# Nanobody substitutions against a PIN domain-containing protein

The target is a PIN domain-containing protein from unclassified Theionarchaea, or possibly one domain of it.

Target sequence: MASSSSPVLIDTNFVLSCYRFKIPLDEIHQVVEEKHHIMVPENVLAELRNLHLTGSDREGQTVMLLILEKYPTMPLKGPVDRSLLDYAADHPCIICTNDRILRGALKKMGTRVIMVRAQSHLVLD

Starting nanobody, numbered sequentially along the chain: QVQLQESGGGLVQAGGSLRLSCAASGSNISDYAMGWYRQAPGKQRELVAVIAWRSYYLADSVKGRFTISRDNAKNTVYLQMDSLRPEDTAVYYCNALHVLDLSKDYWGQGTQVTVSS

Predicted complex (target, then binder):
Amino acid sequence: MASSSSPVLIDTNFVLSCYRFKIPLDEIHQVVEEKHHIMVPENVLAELRNLHLTGSDREGQTVMLLILEKYPTMPLKGPVDRSLLDYAADHPCIICTNDRILRGALKKMGTRVIMVRAQSHLVLD
Amino acid sequence: QVQLQESGGGLVQAGGSLRLSCAASGSNISDYAMGWYRQAPGKQRELVAVIAWRSYYLADSVKGRFTISRDNAKNTVYLQMDSLRPEDTAVYYCNALHVLDLSKDYWGQGTQVTVSS
Repeated sequence: MASSSSPVLIDTNFVLSCYRFKIPLDEIHQVVEEKHHIMVPENVLAELRNLHLTGSDREGQTVMLLILEKYPTMPLKGPVDRSLLDYAADHPCIICTNDRILRGALKKMGTRVIMVRAQSHLVLD
Repeated sequence: QVQLQESGGGLVQAGGSLRLSCAASGSNISDYAMGWYRQAPGKQRELVAVIAWRSYYLADSVKGRFTISRDNAKNTVYLQMDSLRPEDTAVYYCNALHVLDLSKDYWGQGTQVTVSS
């Protein structure tokens, strides 16, 4: 079988946490040892764009939307959590999220999760 | 390490214009989201403008009046401020945030802009 690159999908709360705690997105490459590529689901971008945030979260929303433009997108639709669960059920992938409920559901399916730990770094679980 | 030096601030009458400059050294600004923030006395710092890659953002309060741009040859980012209002009075800070390493977050010392009525 030809080798393939594992998609790493980023959700909305993960993006905001990385901005808030100044965590390098490059740490994804350091915690994932296999060949992989970062993708941003289109519904995550839409959700991020439509959040009504204030203060430093508004800043993070604004700055991260610009930064994320460099990454390829994945055409997922509908509610973000459901779409990520549905995608992971059918496709090998890694999901970046700090949402406790989503993370728990993904782990029960055997999908590895990257999250922000201790407000300071990324871990793969 | 990135060092940022703002210039171009000063006192101006309402309706006037100023151009702020932020000269960067120590790294190429193309690797950074370059931003302008402002803080008026007694208020929280707010984002005014940011430019990254080919895209930019301007706060609603300044759209149509302010323009952000950069000159890669001079490693400098600019904020052109037209139709200035007294409520634009603030210290303006340049910020450089590395687009891949968010821990690389650098600030200038600030430049005062005062708009008199």

Nothing was tested at the bench: all structures and effects on binding are computed predictions.

Candidate 1. Introducing Leu100Tyr into CDR3 was predicted to leave binding about level with the starting design, the initial baseline. Tyrosine kept leucine's backbone hydrogen bonds to target Leu25 and Asp26 and added packing against target Lys70 and Tyr71. Binder Trp53, however, lost its hydrogen bond to the target's Leu66 backbone, perhaps offsetting the gain. The baseline stayed.

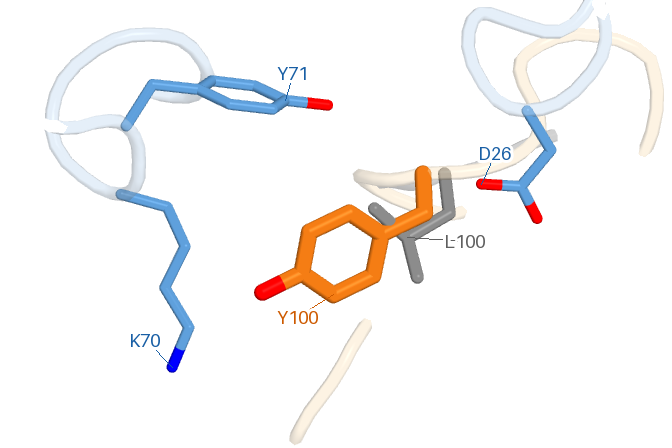
Leu100Tyr near target Asp26, Lys70 and Tyr71, with the old side chain gray, the new one orange and target residues blue. Throughout, dashed lines are the polar contacts of just the one model drawn; some don't hold up in repeat predictions, and the text doesn't count them.

Candidate 2. The variant carrying Val50Ile and Tyr56Ser, both in CDR2, was predicted to associate far less readily than the baseline and was dropped. Val50 had packed against Leu66 on a target helix, which Tyr56 only grazed. The variant could not be placed reliably. Isoleucine may have crowded a snug contact, but the two effects could not be separated.

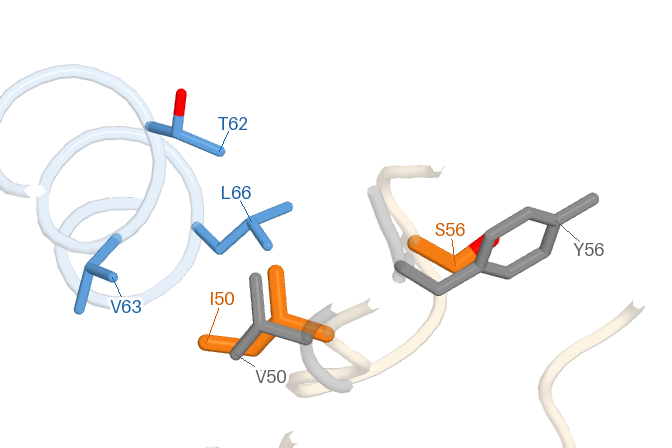
Val50Ile and Tyr56Ser near target Thr62, Val63 and Leu66.

Candidate 3. With Tyr57Thr in CDR2, modelled binding appeared unaffected. Threonine packed against target Thr62 as tyrosine had, suggesting that this contact did not need an aromatic ring. Binder Tyr37 gained a hydrogen bond to target Glu59, and binder Asp60 a salt bridge to target Arg58, without evident benefit. The baseline stayed.

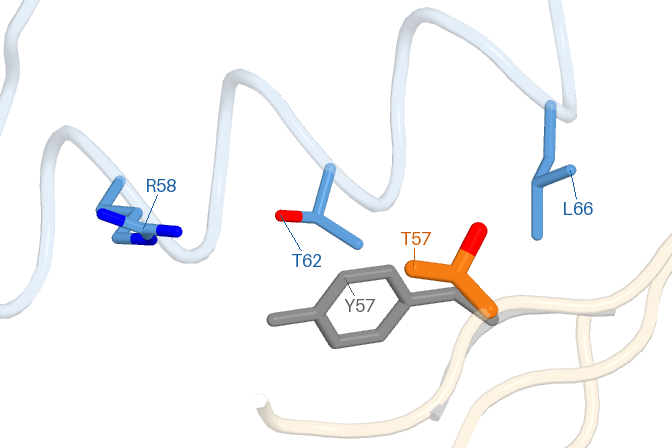
Tyr57Thr near target Arg58, Thr62 and Leu66.

Candidate 4. Swapping in Val99Lys and Leu102Ala in CDR3 gave a much weaker predicted binder, with no dependable pose. Val99 had rested on target Ile67, and Leu102 on target Cys18, Lys22 and Met64. Placing a charge against a hydrophobic residue and trimming away packing surface were both plausible causes. Neither substitution was kept.

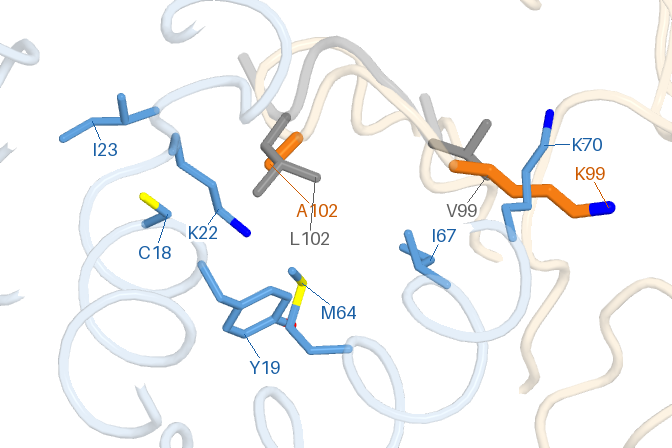
Val99Lys and Leu102Ala near target Cys18, Tyr19, Lys22, Ile23, Met64, Ile67 and Lys70.

Candidate 5. Introducing Ser55Val into CDR2 lowered predicted binding sharply and was rejected. Serine had hydrogen-bonded to target Glu69, whereas the variant's position on the target was uncertain. Valine removed the hydroxyl, but it also added a branched, nonpolar group, which may have fitted poorly in the loop or beside the carboxylate.

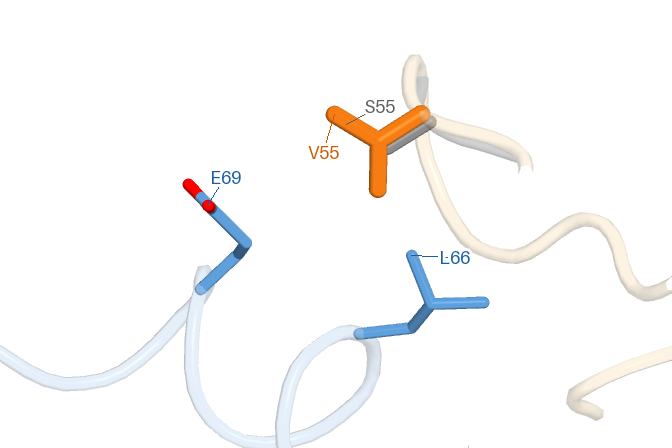
Ser55Val near target Leu66 and Glu69.

Candidate 6. The Tyr56His variant was expected to associate about as readily as the baseline, which stayed. Both rings merely brushed target Leu66, so this CDR2 position probably contributed little directly. Binder Trp53 again lost its hydrogen bond to the target's Leu66 backbone, at no apparent cost.

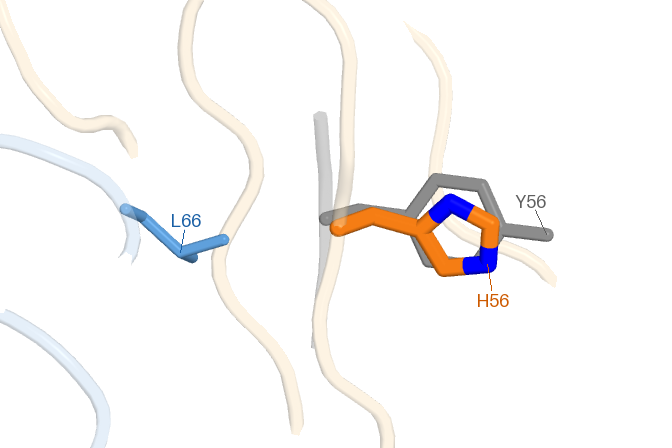
Tyr56His near target Leu66.

Candidate 7. With Ser55Ala in CDR2 and Asp105Lys in CDR3, computed binding appeared diminished. Ser55 had hydrogen-bonded to target Glu69, and Asp105 had formed a salt bridge with target Lys22. Neither replacement could make the same interaction, but with no reliable pose and no single variants, the cause remained open. The pair was dropped.

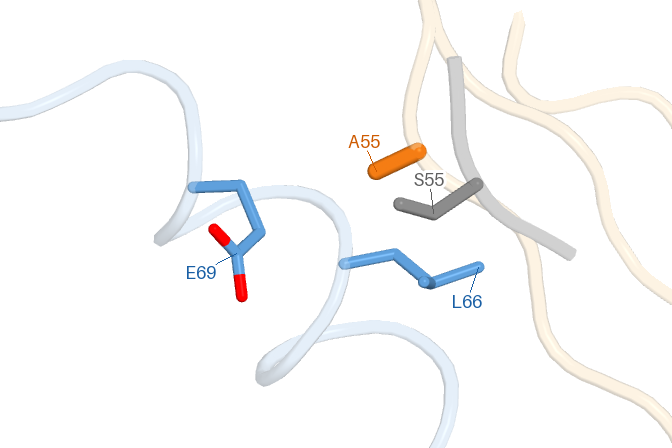
Ser55Ala near target Leu66 and Glu69.

Candidate 8. Swapping in Val50Met and Tyr56Lys left a far weaker predicted binder and was rejected. No trustworthy arrangement replaced the packing of Val50, or the light touch of Tyr56, on target Leu66. As in candidate 2, a larger residue at position 50 was a suspect, although position 56 had also changed.

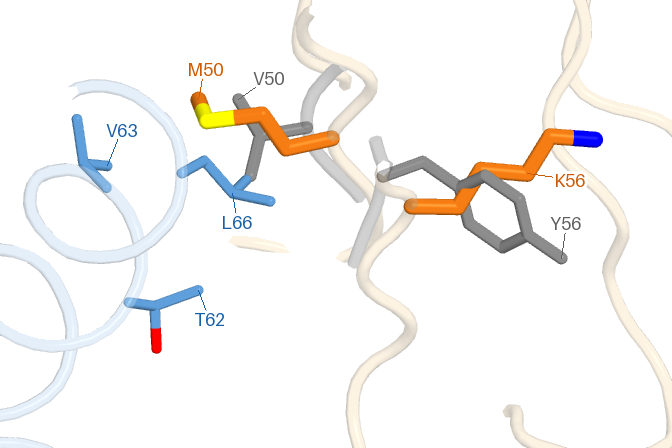
Val50Met and Tyr56Lys near target Thr62, Val63 and Leu66.

Candidate 9. Introducing Val50Ile and Trp53His into CDR2 reduced predicted binding greatly, leaving the pose unresolved. Val50 had packed on target Leu66, while Trp53 had hydrogen-bonded to the backbone of target Leu66 and Ile67 and lain against target Lys70. Histidine's smaller ring may have covered this surface poorly, or isoleucine may have crowded it. The baseline stayed.

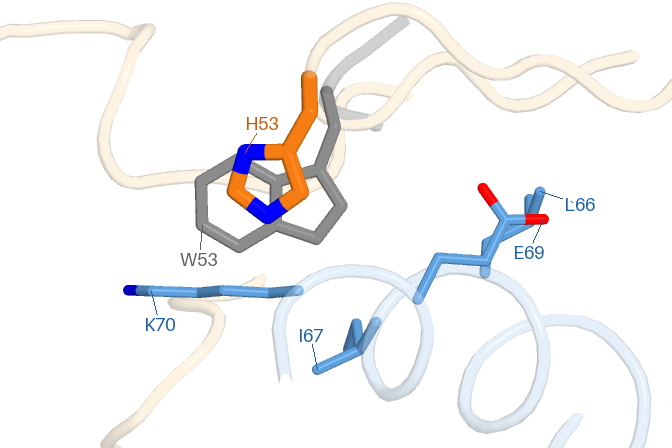
Trp53His near target Leu66, Ile67, Glu69 and Lys70.

Candidate 10. The variant with Ala52Leu in CDR2 and Asp105Arg in CDR3 was predicted to associate more readily and became the baseline. Alanine had scarcely reached target Leu66, but leucine packed against both Leu66 and Ile67. Arginine exchanged aspartate's salt bridge to target Lys22 for one to target Glu59 and hydrogen-bonded to target Tyr19. Fuller hydrophobic packing and arginine's long, polar reach could each have helped.

Elsewhere, binder Tyr37 gained a hydrogen bond to target Glu59, and binder Leu102 packed on target Tyr19. The hydrogen bonds from binder Trp53 to target Leu66, and from binder Leu100 to target Leu25 and Asp26, were lost.

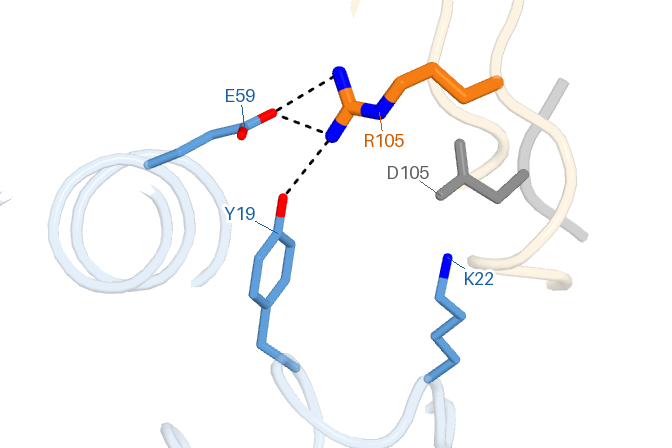
Asp105Arg near target Tyr19, Lys22 and Glu59.

Candidate 11. With Ser55Gly in CDR2 and Ser103Asn in CDR3, modelled binding appeared enhanced, and both were carried forward. Glycine gave up the hydrogen bond to target Glu69 and only skimmed Leu66 and Glu69. Asparagine packed against target Lys22, which serine had hardly reached. Credit could not be divided, but the Glu69 bond was evidently dispensable here. Valine's earlier result may therefore have reflected bulk or backbone preference.

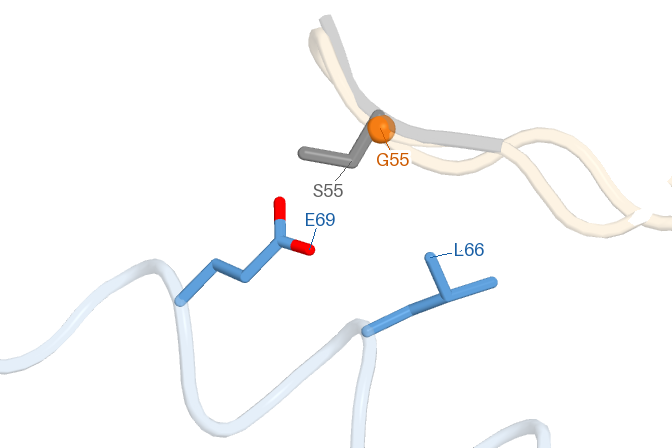
Ser55Gly near target Leu66 and Glu69.

Candidate 12. Swapping in Val50Met in CDR2 and Leu102Ile in CDR3 produced a much weaker predicted binder and was rejected. Methionine added target Val63 to valine's contact with Leu66, and isoleucine packed on target Tyr19 as well as leucine's partner, Lys22. Binder Leu97 lost its packing on target Tyr19. These contacts did not readily explain so large a drop.

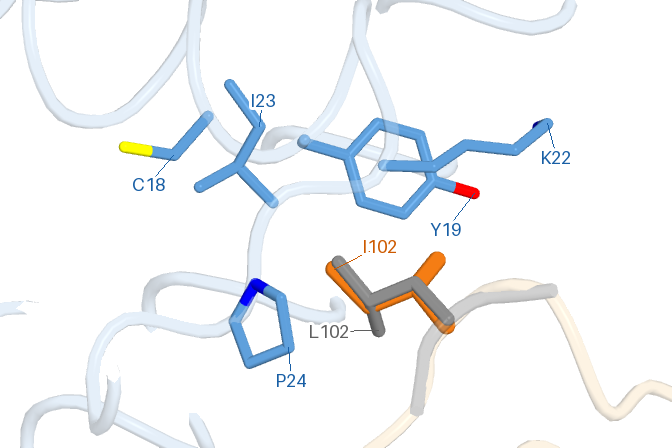
Leu102Ile near target Cys18, Tyr19, Lys22, Ile23 and Pro24.

Candidate 13. Introducing Leu100Tyr into the current baseline raised predicted binding, and it was kept. By now Leu100 made only glancing contact with target Pro24 and Asp26. Tyrosine packed on Asp26 and hydrogen-bonded to target Lys70. The same substitution had been neutral in candidate 1, so it probably helped here by re-anchoring a position that had lost its backbone bonds.

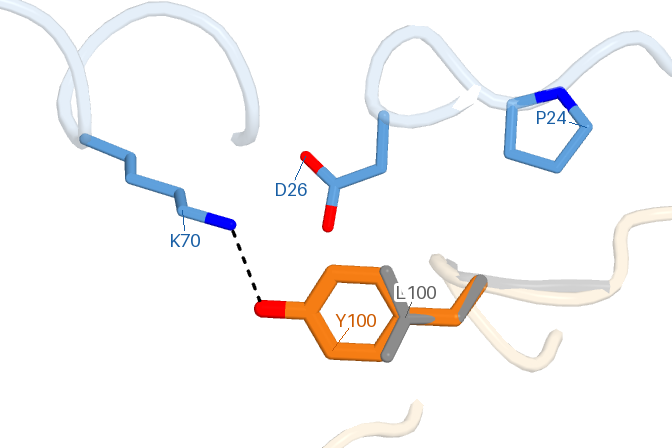
Leu100Tyr near target Pro24, Asp26 and Lys70.

Candidate 14. The variant with Leu52Glu in CDR2 and Arg105Gln in CDR3 was expected to associate far less readily and was dropped. No convincing pose emerged. Glutamate put a charge where leucine had covered target Leu66 and Ile67. Neutral glutamine could not reproduce the salt bridge to target Glu59 and might not have reached target Tyr19. Either could have been responsible.

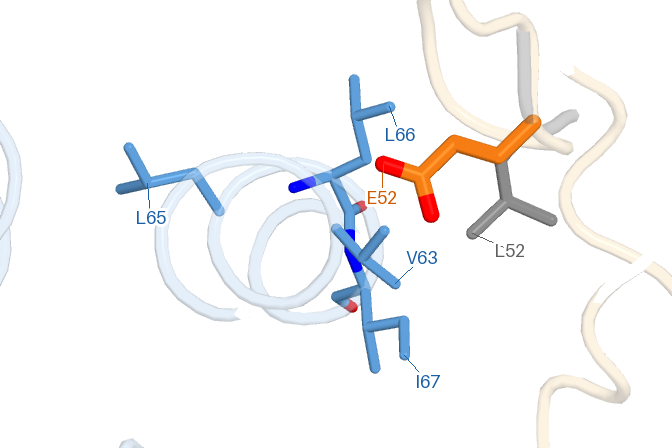
Leu52Glu near target Val63, Leu65, Leu66 and Ile67, with the variant overlaid on the baseline's pose.

Candidate 15. With Leu102Val alone, computed binding appeared greatly diminished, and the baseline stayed. Leucine had packed against target Lys22, whereas valine made no lasting target contact and the nanobody sat differently. Together with the paired alanine and isoleucine variants, this suggested that CDR3 needed leucine's length and shape here, beyond hydrophobicity alone.

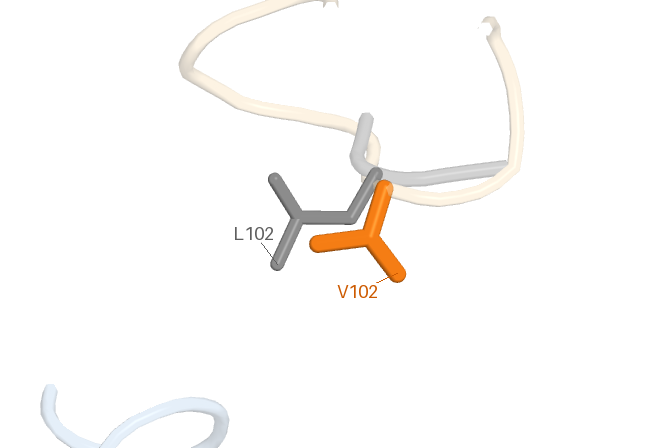
Leu102Val, with the baseline binder overlaid on the variant's pose and no target residue near enough to draw.

Candidate 16. Swapping in Asn28Ser in CDR1 and Tyr56Thr in CDR2 left an about equally good predicted binder, so the baseline stayed. Neither residue at position 28 engaged the target steadily, and threonine, like tyrosine, only grazed target Leu66. Binder Leu97 gained packing on target Val63. Both substituted positions seemed peripheral, which strengthened the suspicion of position 50 in candidates 2 and 8.

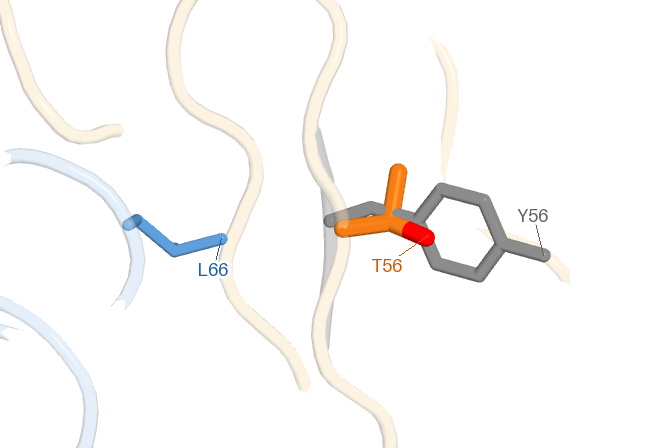
Tyr56Thr near target Leu66.

Candidate 17. Introducing Leu52Ile in CDR2 and Tyr100Ile in CDR3 lowered predicted binding steeply, with no reliable pose, and neither was kept. Leu52 had packed on target Leu66 and Ile67, and isoleucine's branch nearer the backbone may have spoiled that fit. At position 100, isoleucine lacked the ring and hydroxyl with which tyrosine met target Asp26 and Lys70. The effects could not be separated.

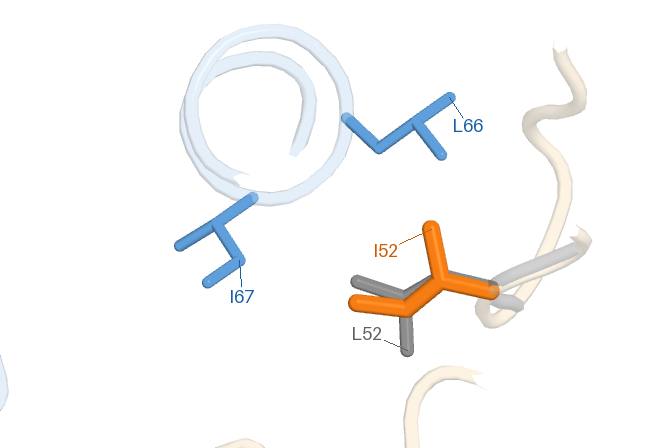
Leu52Ile near target Leu66 and Ile67, with the variant overlaid on the baseline's pose.

The best design was candidate 13, carrying Ala52Leu, Ser55Gly, Leu100Tyr, Ser103Asn and Asp105Arg. It was predicted to bind far better than the starting nanobody, through a confidently modelled interface.

Final sequence: QVQLQESGGGLVQAGGSLRLSCAASGSNISDYAMGWYRQAPGKQRELVAVILWRGYYLADSVKGRFTISRDNAKNTVYLQMDSLRPEDTAVYYCNALHVYDLNKRYWGQGTQVTVSS

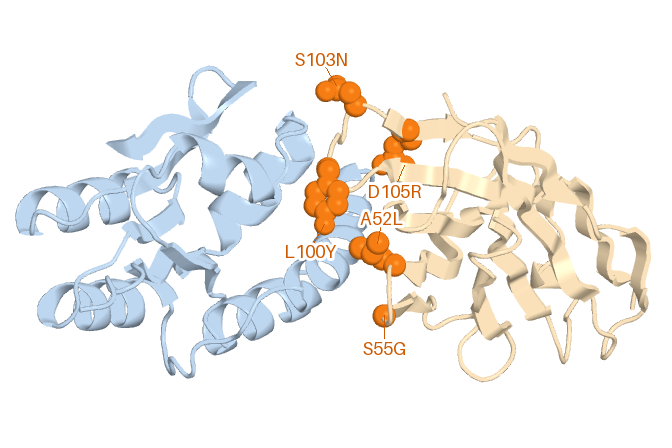
The final complex, with the target pale blue, the binder pale orange and side chains that differ from the start as orange spheres.

The predictions favored closely fitted hydrophobic side chains along the target helix bearing Thr62, Leu66 and Ile67, supplied by binder Leu47, Val50, Leu52, Trp53 and Val99. Binder Tyr57 also packed there and hydrogen-bonded to target Arg58, although threonine was tolerated earlier. Around target Tyr19 and Lys22, they favored packing by binder Leu97, Leu102 and Asn103. The preferred polar anchors were binder Arg105, reaching target Tyr19 and Glu59, binder Tyr37, also bonding to Glu59, and binder Tyr100, spanning target Asp26 and Lys70.

The clearest things to avoid in the binder were valine at 55, where glycine or serine served, and valine at 102. Evidence from paired substitutions also argued against enlarging Val50, shrinking Trp53, placing charges at 52 or 99, removing the charge at 105, and using isoleucine at 52, 100 or 102. Positions 28 and 56 appeared to allow more freedom.